The target was the probable RNA-binding protein EIF1AD, with the sequence: MSKTTKKKHVTKEVMDDFVLPEEKEQIVMVTAGRGNNLHEVQDPSGNRFLVSMPTKFRKNVWIKRGDFIIVNPIEEGDRVKAEIVSILYKDQIKYIKDEGKW

The starting binder was a nanobody (VHH), with the sequence: QVQLQESGGGLVEAGGSLRLSCLGSGLTESFYAVGWFRQAPGKEREFVASIMFEFGLTNYADSVKGRFTISRDNAKNTVYLQMSSLKPEDTAVYYCAGLSYYGDQVWGQGTQVTVSS

The site centred on target strands bearing I27, M29, Q42, R48 and F68, beside a turn at P44, S45 and G46. It extended to a target loop at R65 and a helix bearing I93, I96 and K97. The nanobody placed CDR1 over target M29 and F68, CDR2 between P44 and the helix, and CDR3 from G46 across to R65. Residues are numbered sequentially along each chain, without an antibody numbering scheme. All structures and effects described here came from computation, and none was measured in the laboratory. Each round edited the best design so far, called the incumbent, and was judged against it.

## Round 1: Y101Q and G103Q

The CDR3 edits Y101Q and G103Q were predicted to impair binding severely. Binder Y101 had rested against target M29 and G66, while the backbone of G103 had hydrogen-bonded to target Q42 and R48. The variant could not be placed reliably on the target. Losing the aromatic ring, crowding the glycine position, or both might have been responsible.

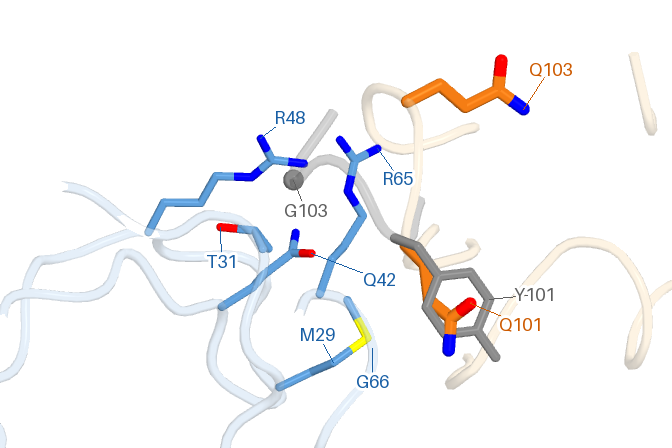
Y101Q and G103Q are shown near target M29, Q42, R48 and G66, with old side chains in gray, new ones in orange and target residues in blue. In every panel, a dashed line is a polar contact in that particular model; the text goes by what most predictions agree on, which may be fewer bonds.

## Round 2: L99F and Y101W

Combining L99F with Y101W gave a better predicted binder, which became the incumbent. Binder F99 lay against target S45 as well as G46, which leucine had already reached. Binder W101 kept the contacts with target M29 and G66 and added F68. The larger aromatic surfaces probably outweighed the loss of a backbone hydrogen bond from binder E54 to target K97, although neither edit could be credited alone.

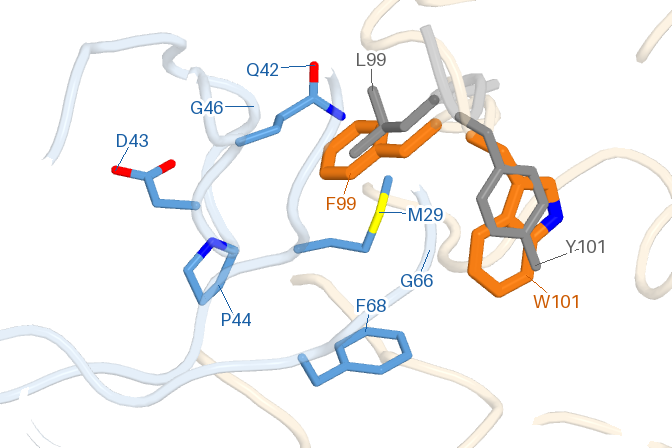
L99F and Y101W are shown with target M29, P44, G46, G66 and F68.

## Round 3: F55L and G103Y

F55L together with G103Y produced a far poorer predicted binder. In the incumbent, F55 of CDR2 sat against a hydrophobic patch of target I27, F68, L88, I93 and I96, and shared a backbone hydrogen bond with target W102. Binder G103 only grazed target T31, Q42 and R48 in that model. No dependable arrangement emerged for the variant, so its contacts could not reveal which edit did the damage.

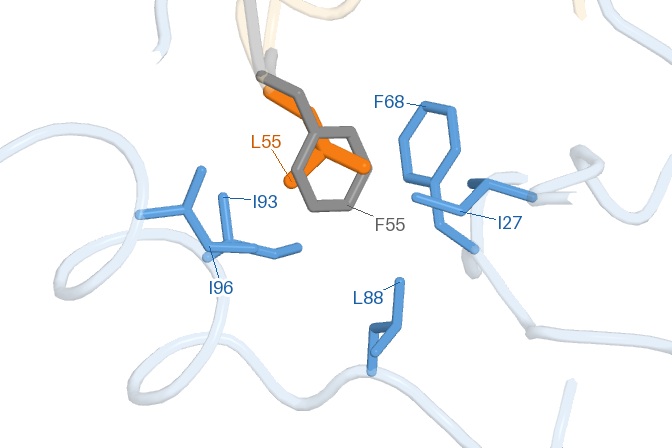
F55L is overlaid on the earlier design's pose, among target I27, F68, L88, I93 and I96.

## Round 4: Y32H

The single CDR1 edit Y32H was predicted to impair binding greatly. Tyrosine had covered target M29 and F68 and hydrogen-bonded to Q42. With histidine, the nanobody's position on the target became uncertain. A smaller, more polar ring was probably a poor match for the methionine and phenylalanine beneath it.

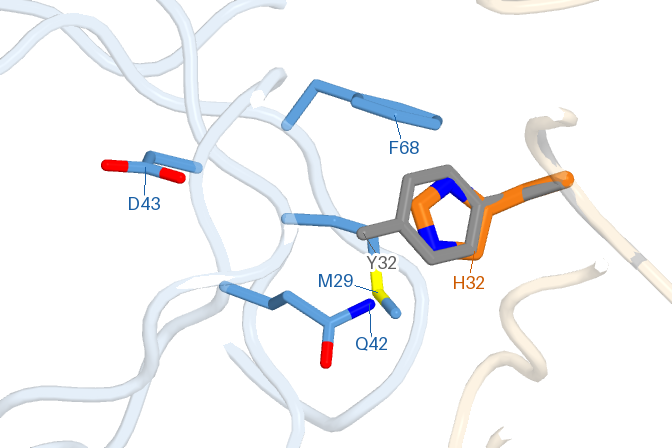
Y32H is shown beside target M29, Q42, D43 and F68.

## Round 5: Y102H

Y102H, in CDR3, made a poorer predicted binder. Tyrosine had leaned on target R65, and histidine kept that contact while adding a hydrogen bond to it. The broader tyrosine ring may have suited the arginine better. A new hydrogen bond need not be a net gain, because both partners must give up bonds to water to form it.

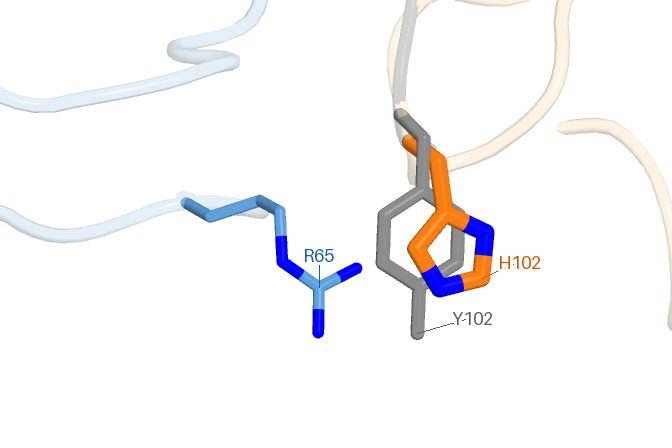
Y102H is shown next to target R65.

## Round 6: F55L and L57T

The CDR2 edits F55L and L57T left predicted binding about the same, and the incumbent stayed. Binder L55 retained target I27, F68, I93 and I96, but lost the contact with L88 and the backbone bond to target W102. Binder T57 only brushed target I27, against which leucine had packed. Elsewhere, binder F47 gained contact with target P44, and binder E54 lost target F68. Leucine seemed an adequate hydrophobic substitute at 55, which pointed to G103Y as the likelier problem in round 3.

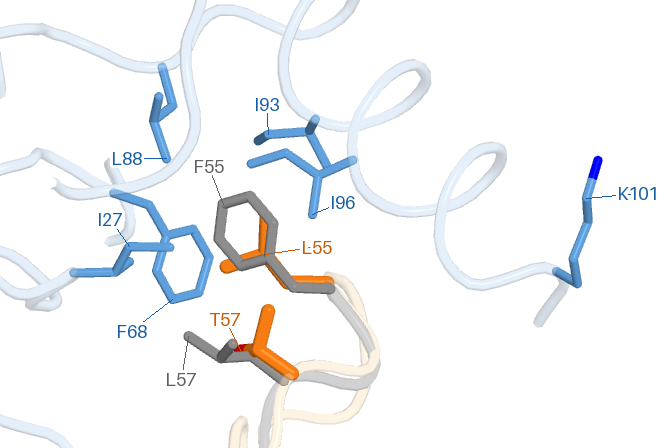
F55L and L57T are shown with target I27, F68, L88, I93 and I96.

## Round 7: Y32W

Y32W alone was predicted to improve binding and was carried forward. Tryptophan preserved the contacts with target M29 and F68 and the hydrogen bond to Q42, and it also packed against target Q42 and D43. Binder F99 gained target P44, while binder L57 loosened from target I27. An indole offers a broad nonpolar face together with a hydrogen bond donor, which plausibly suited this mixed surface. The order of tryptophan, then tyrosine, then histidine suggested that ring area mattered here.

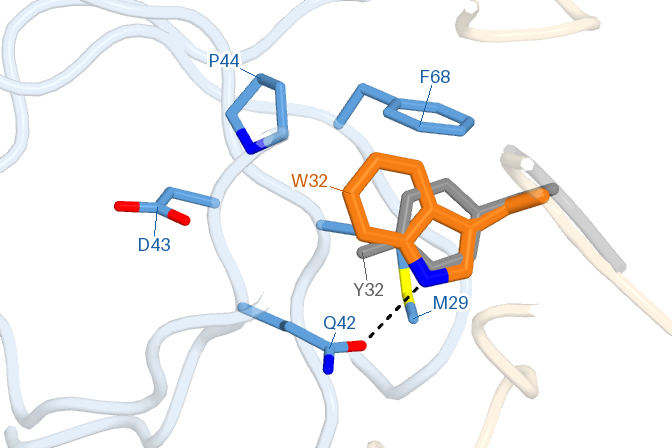
Y32W is shown against target M29, Q42, D43, P44 and F68.

## Round 8: L57Y and N59R

With L57Y and N59R in CDR2, the nanobody was a poorer predicted binder. Binder L57 had made only glancing contact with target I27 and I96, whereas tyrosine lay against target P21, I27 and W102. Binder R59 kept the asparagine's contact with target P44 and added a hydrogen bond to Q26. These added contacts did not explain the decline.

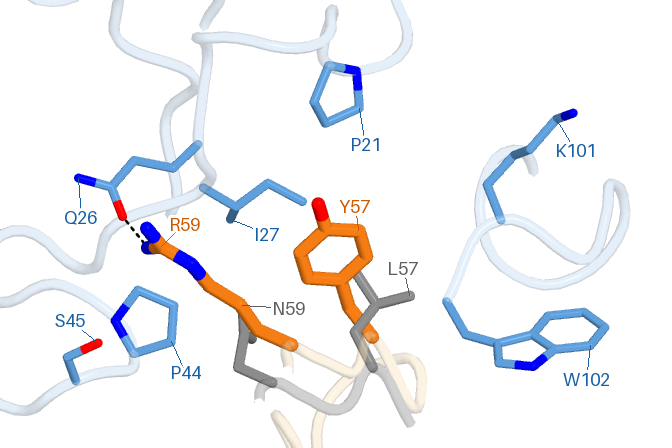
L57Y and N59R are shown with target P21, Q26, I27, P44 and W102.

## Round 9: F99M and S100Y

The neighbouring edits F99M and S100Y were predicted to impair binding. Methionine still covered target P44, S45 and G46, but lacked the phenylalanine's contact with Q42. Binder Y100, like the serine before it, scarcely reached target M29 and Q42. Binder W32 and F37 gained contacts with the target turn, but binder S50 lost its hydrogen bond to the backbone of target P44, and binder N59 no longer rested on that proline. A rigid ring at 99 may have seated the turn better, though the bulk added at 100 could also have contributed.

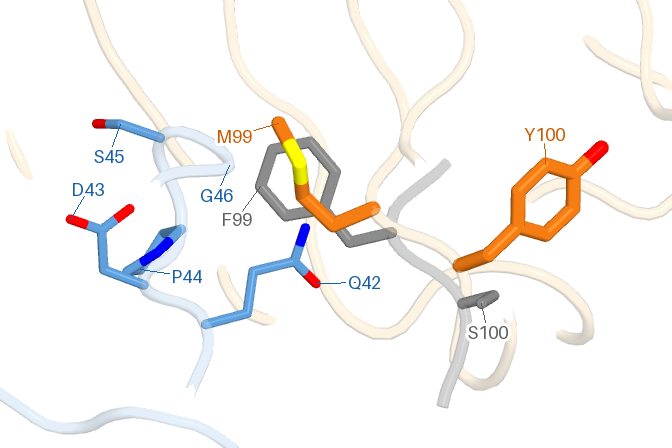
F99M and S100Y are shown along target Q42, D43, P44, S45 and G46.

## Round 10: E54D and G103M

Pairing E54D with G103M yielded a poorer predicted binder. Binder E54 had lain against target F68 and I93, which the shorter aspartate hardly reached. Methionine at 103 lost the glycine's backbone hydrogen bonds to target Q42 and R48, and binder W32 lost its bond to target Q42 and its contact with D43. Binder W101 and Y102 formed backbone bonds to target R65, although Y102 stopped packing against it, and binder L57 gained target W102. The pattern suggested that CDR3 had rearranged to accommodate a side chain at 103, but the costs of the two edits could not be separated.

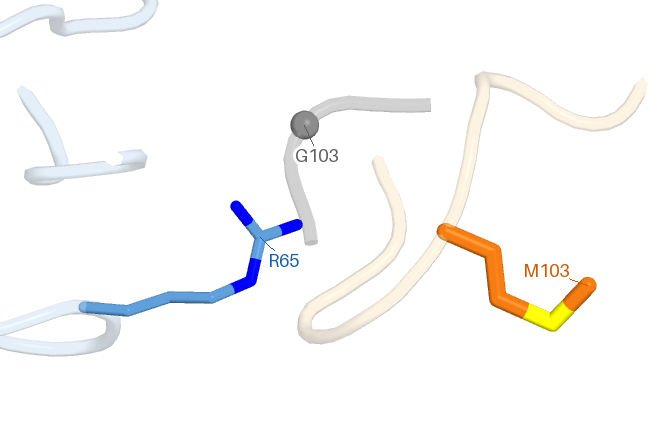
G103M is shown near target R65, with the old binder superimposed on the new pose.

## Round 11: N59M and G103S

N59M and G103S together were predicted to impair binding. Binder M59 rested on target P44 as asparagine had. Binder S103 kept the backbone hydrogen bond to target R48 but lost the one to Q42. New bonds from the binder W101 backbone to target R65 and from binder Q105 to target Q42 apparently did not compensate. Even a small side chain seemed to disturb position 103, although N59M might have shared the blame.

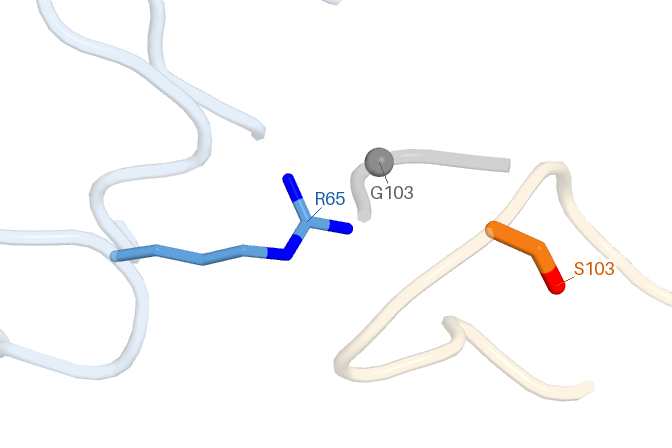
G103S is shown near target R65, with the old binder laid over the new pose.

## Round 12: W101L and Q105Y

The variant carrying W101L and Q105Y was a poorer predicted binder. Leucine at 101 kept target M29 and reached R65, but gave up G66 and F68. Tyrosine at 105 packed against target G46 and hydrogen-bonded to its backbone, where glutamine had made little contact. The likeliest reading was that losing the broad indole cost more than the tyrosine returned.

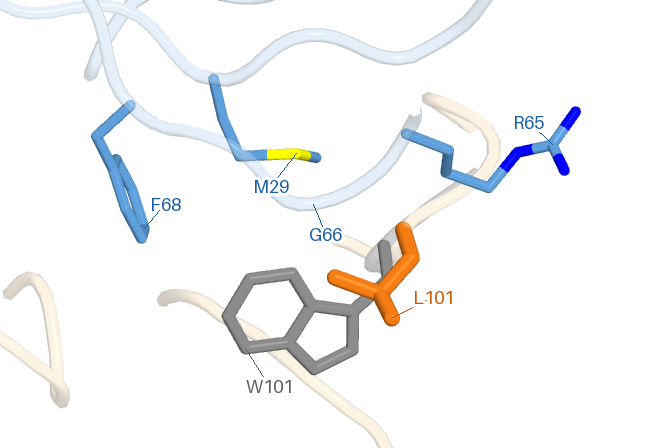
W101L is shown with target M29, R65, G66 and F68.

## Round 13: G103V

On its own, G103V was predicted to impair binding. As with serine, the backbone bond to target R48 survived, the bond to Q42 disappeared, and binder W101 gained a backbone bond to target R65. This round isolated position 103, and it agreed with the paired edits that had placed glutamine, tyrosine, methionine or serine there. Glycine, being flexible and lacking a side chain, probably let the loop approach target Q42 and R48 at once.

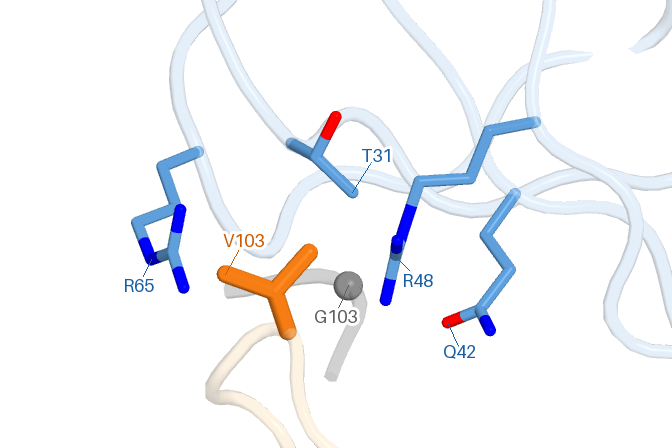
G103V is shown among target T31, Q42, R48 and R65.

## Round 14: G56D and Q105I

G56D with Q105I was predicted to improve binding, and both edits entered the incumbent. Binder G56 had made no consistent contact, whereas aspartate lay against target K97 and formed a salt bridge with it. Binder I105, like glutamine, remained at the fringe of target Q42 and G46. Charge pairing with the helix was the most evident explanation, but neither edit was tested alone.

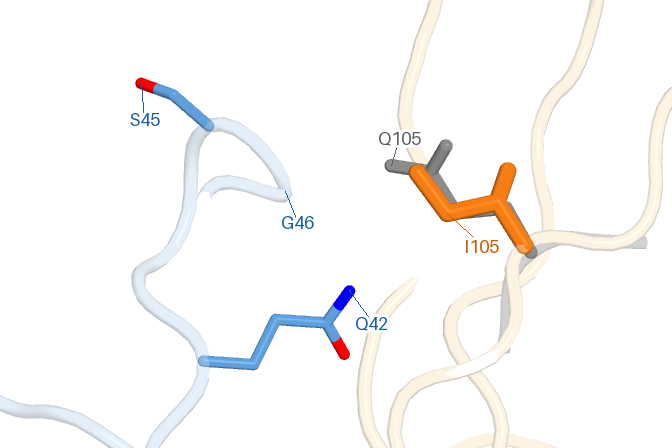
Q105I is shown beside target Q42, S45 and G46.

## Round 15: F55W and F99T

Introducing F55W and F99T made a much poorer predicted binder. Binder F55 had occupied the hydrophobic patch around target F68 and I93, and binder F99 had covered the target turn from P44 to G46. The variant gave no trustworthy model of the complex. Tryptophan may have been too bulky for the patch, or threonine too small and polar to cover the turn.

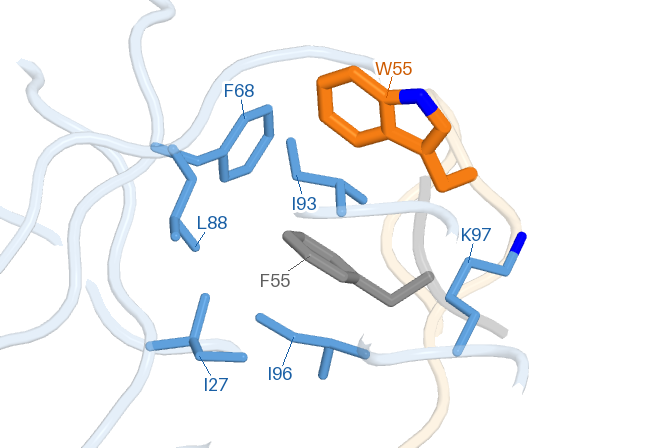
F55W is shown with target I27, F68, L88, I93, I96 and K97.

## Round 16: W32Y and N59D

W32Y combined with N59D was predicted to impair binding sharply. Tyrosine still touched target M29 and F68 and hydrogen-bonded to Q42, but lacked the tryptophan's packing against Q42 and D43. Binder D59 left target P44 and only skimmed S45. The whole nanobody shifted, breaking the bond from binder S50 to target P44 and parting binder F55 from target I96 and binder F99 from target S45. Undoing round 7 probably explained some of the loss, and a charge beside the target's proline may have added to it.

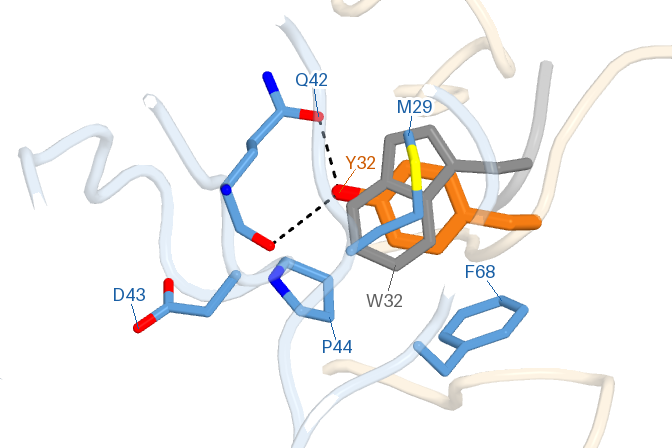
W32Y is shown against target M29, Q42, D43, P44 and F68.

## Round 17: F55L and S100D

F55L and S100D made little difference to predicted binding and were not kept. Leucine again lost target L88 while retaining I27, F68, I93 and I96. Binder D100, like serine, had only marginal contact with target M29 and Q42. As in round 6, the hydrophobic patch appeared to accept an aliphatic side chain in place of a ring.

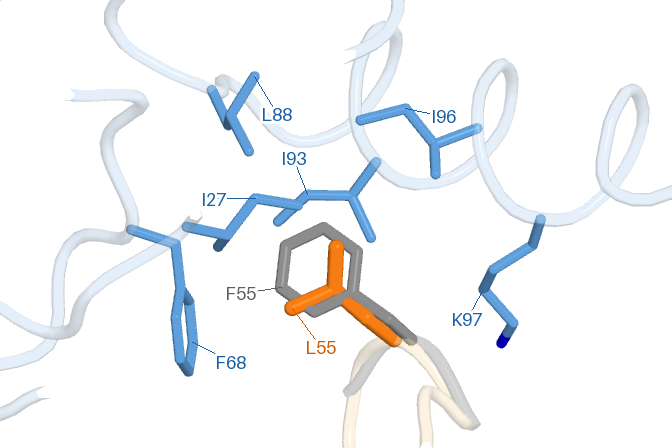
F55L is shown among target I27, F68, L88, I93, I96 and K97.

## The final design and the target's preferences

The best design was the incumbent from round 14, a far better predicted binder than the start, with a confidently modelled interface. It carried Y32W, G56D, L99F, Y101W and Q105I, giving the sequence: QVQLQESGGGLVEAGGSLRLSCLGSGLTESFWAVGWFRQAPGKEREFVASIMFEFDLTNYADSVKGRFTISRDNAKNTVYLQMSSLKPEDTAVYYCAGFSWYGDIVWGQGTQVTVSS

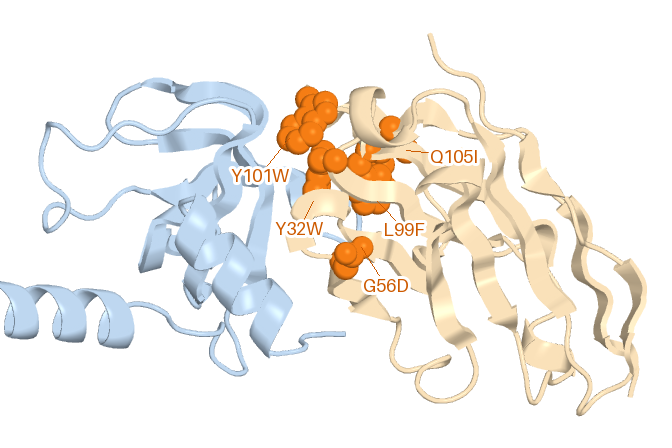
The final complex is shown with the target in pale blue, the binder in pale orange and the side chains that differ from the start as orange spheres.

The predictions favored broad aromatic side chains at the centre of the interface. Tryptophans at binder positions 32 and 101 covered target M29 and F68, and phenylalanine at 99 covered the target turn from P44 to G46. The evidence was clearest at 32, where single edits were compared. Binder position 55 suited a medium-sized hydrophobic residue, phenylalanine or leucine, and position 102 suited tyrosine over histidine against target R65.

Around this core, the favored design had well-placed polar partners. Binder D56 and the unedited D104 formed salt bridges with target K97 and R48, respectively. Binder S50 and N59 held target P44, and glycine at binder position 103 offered its backbone to target Q42. Binder positions 100 and 105 made little direct contact.

The predictions argued against a side chain at binder position 103 and a smaller ring at 32. On the weaker evidence of paired edits, they also disfavored removing the aromatic rings at 99 and 101 or replacing N59. Extra contacts at the edge did not reliably improve predicted binding, and the designs that fared best enlarged the aromatic core while keeping the glycine in CDR3.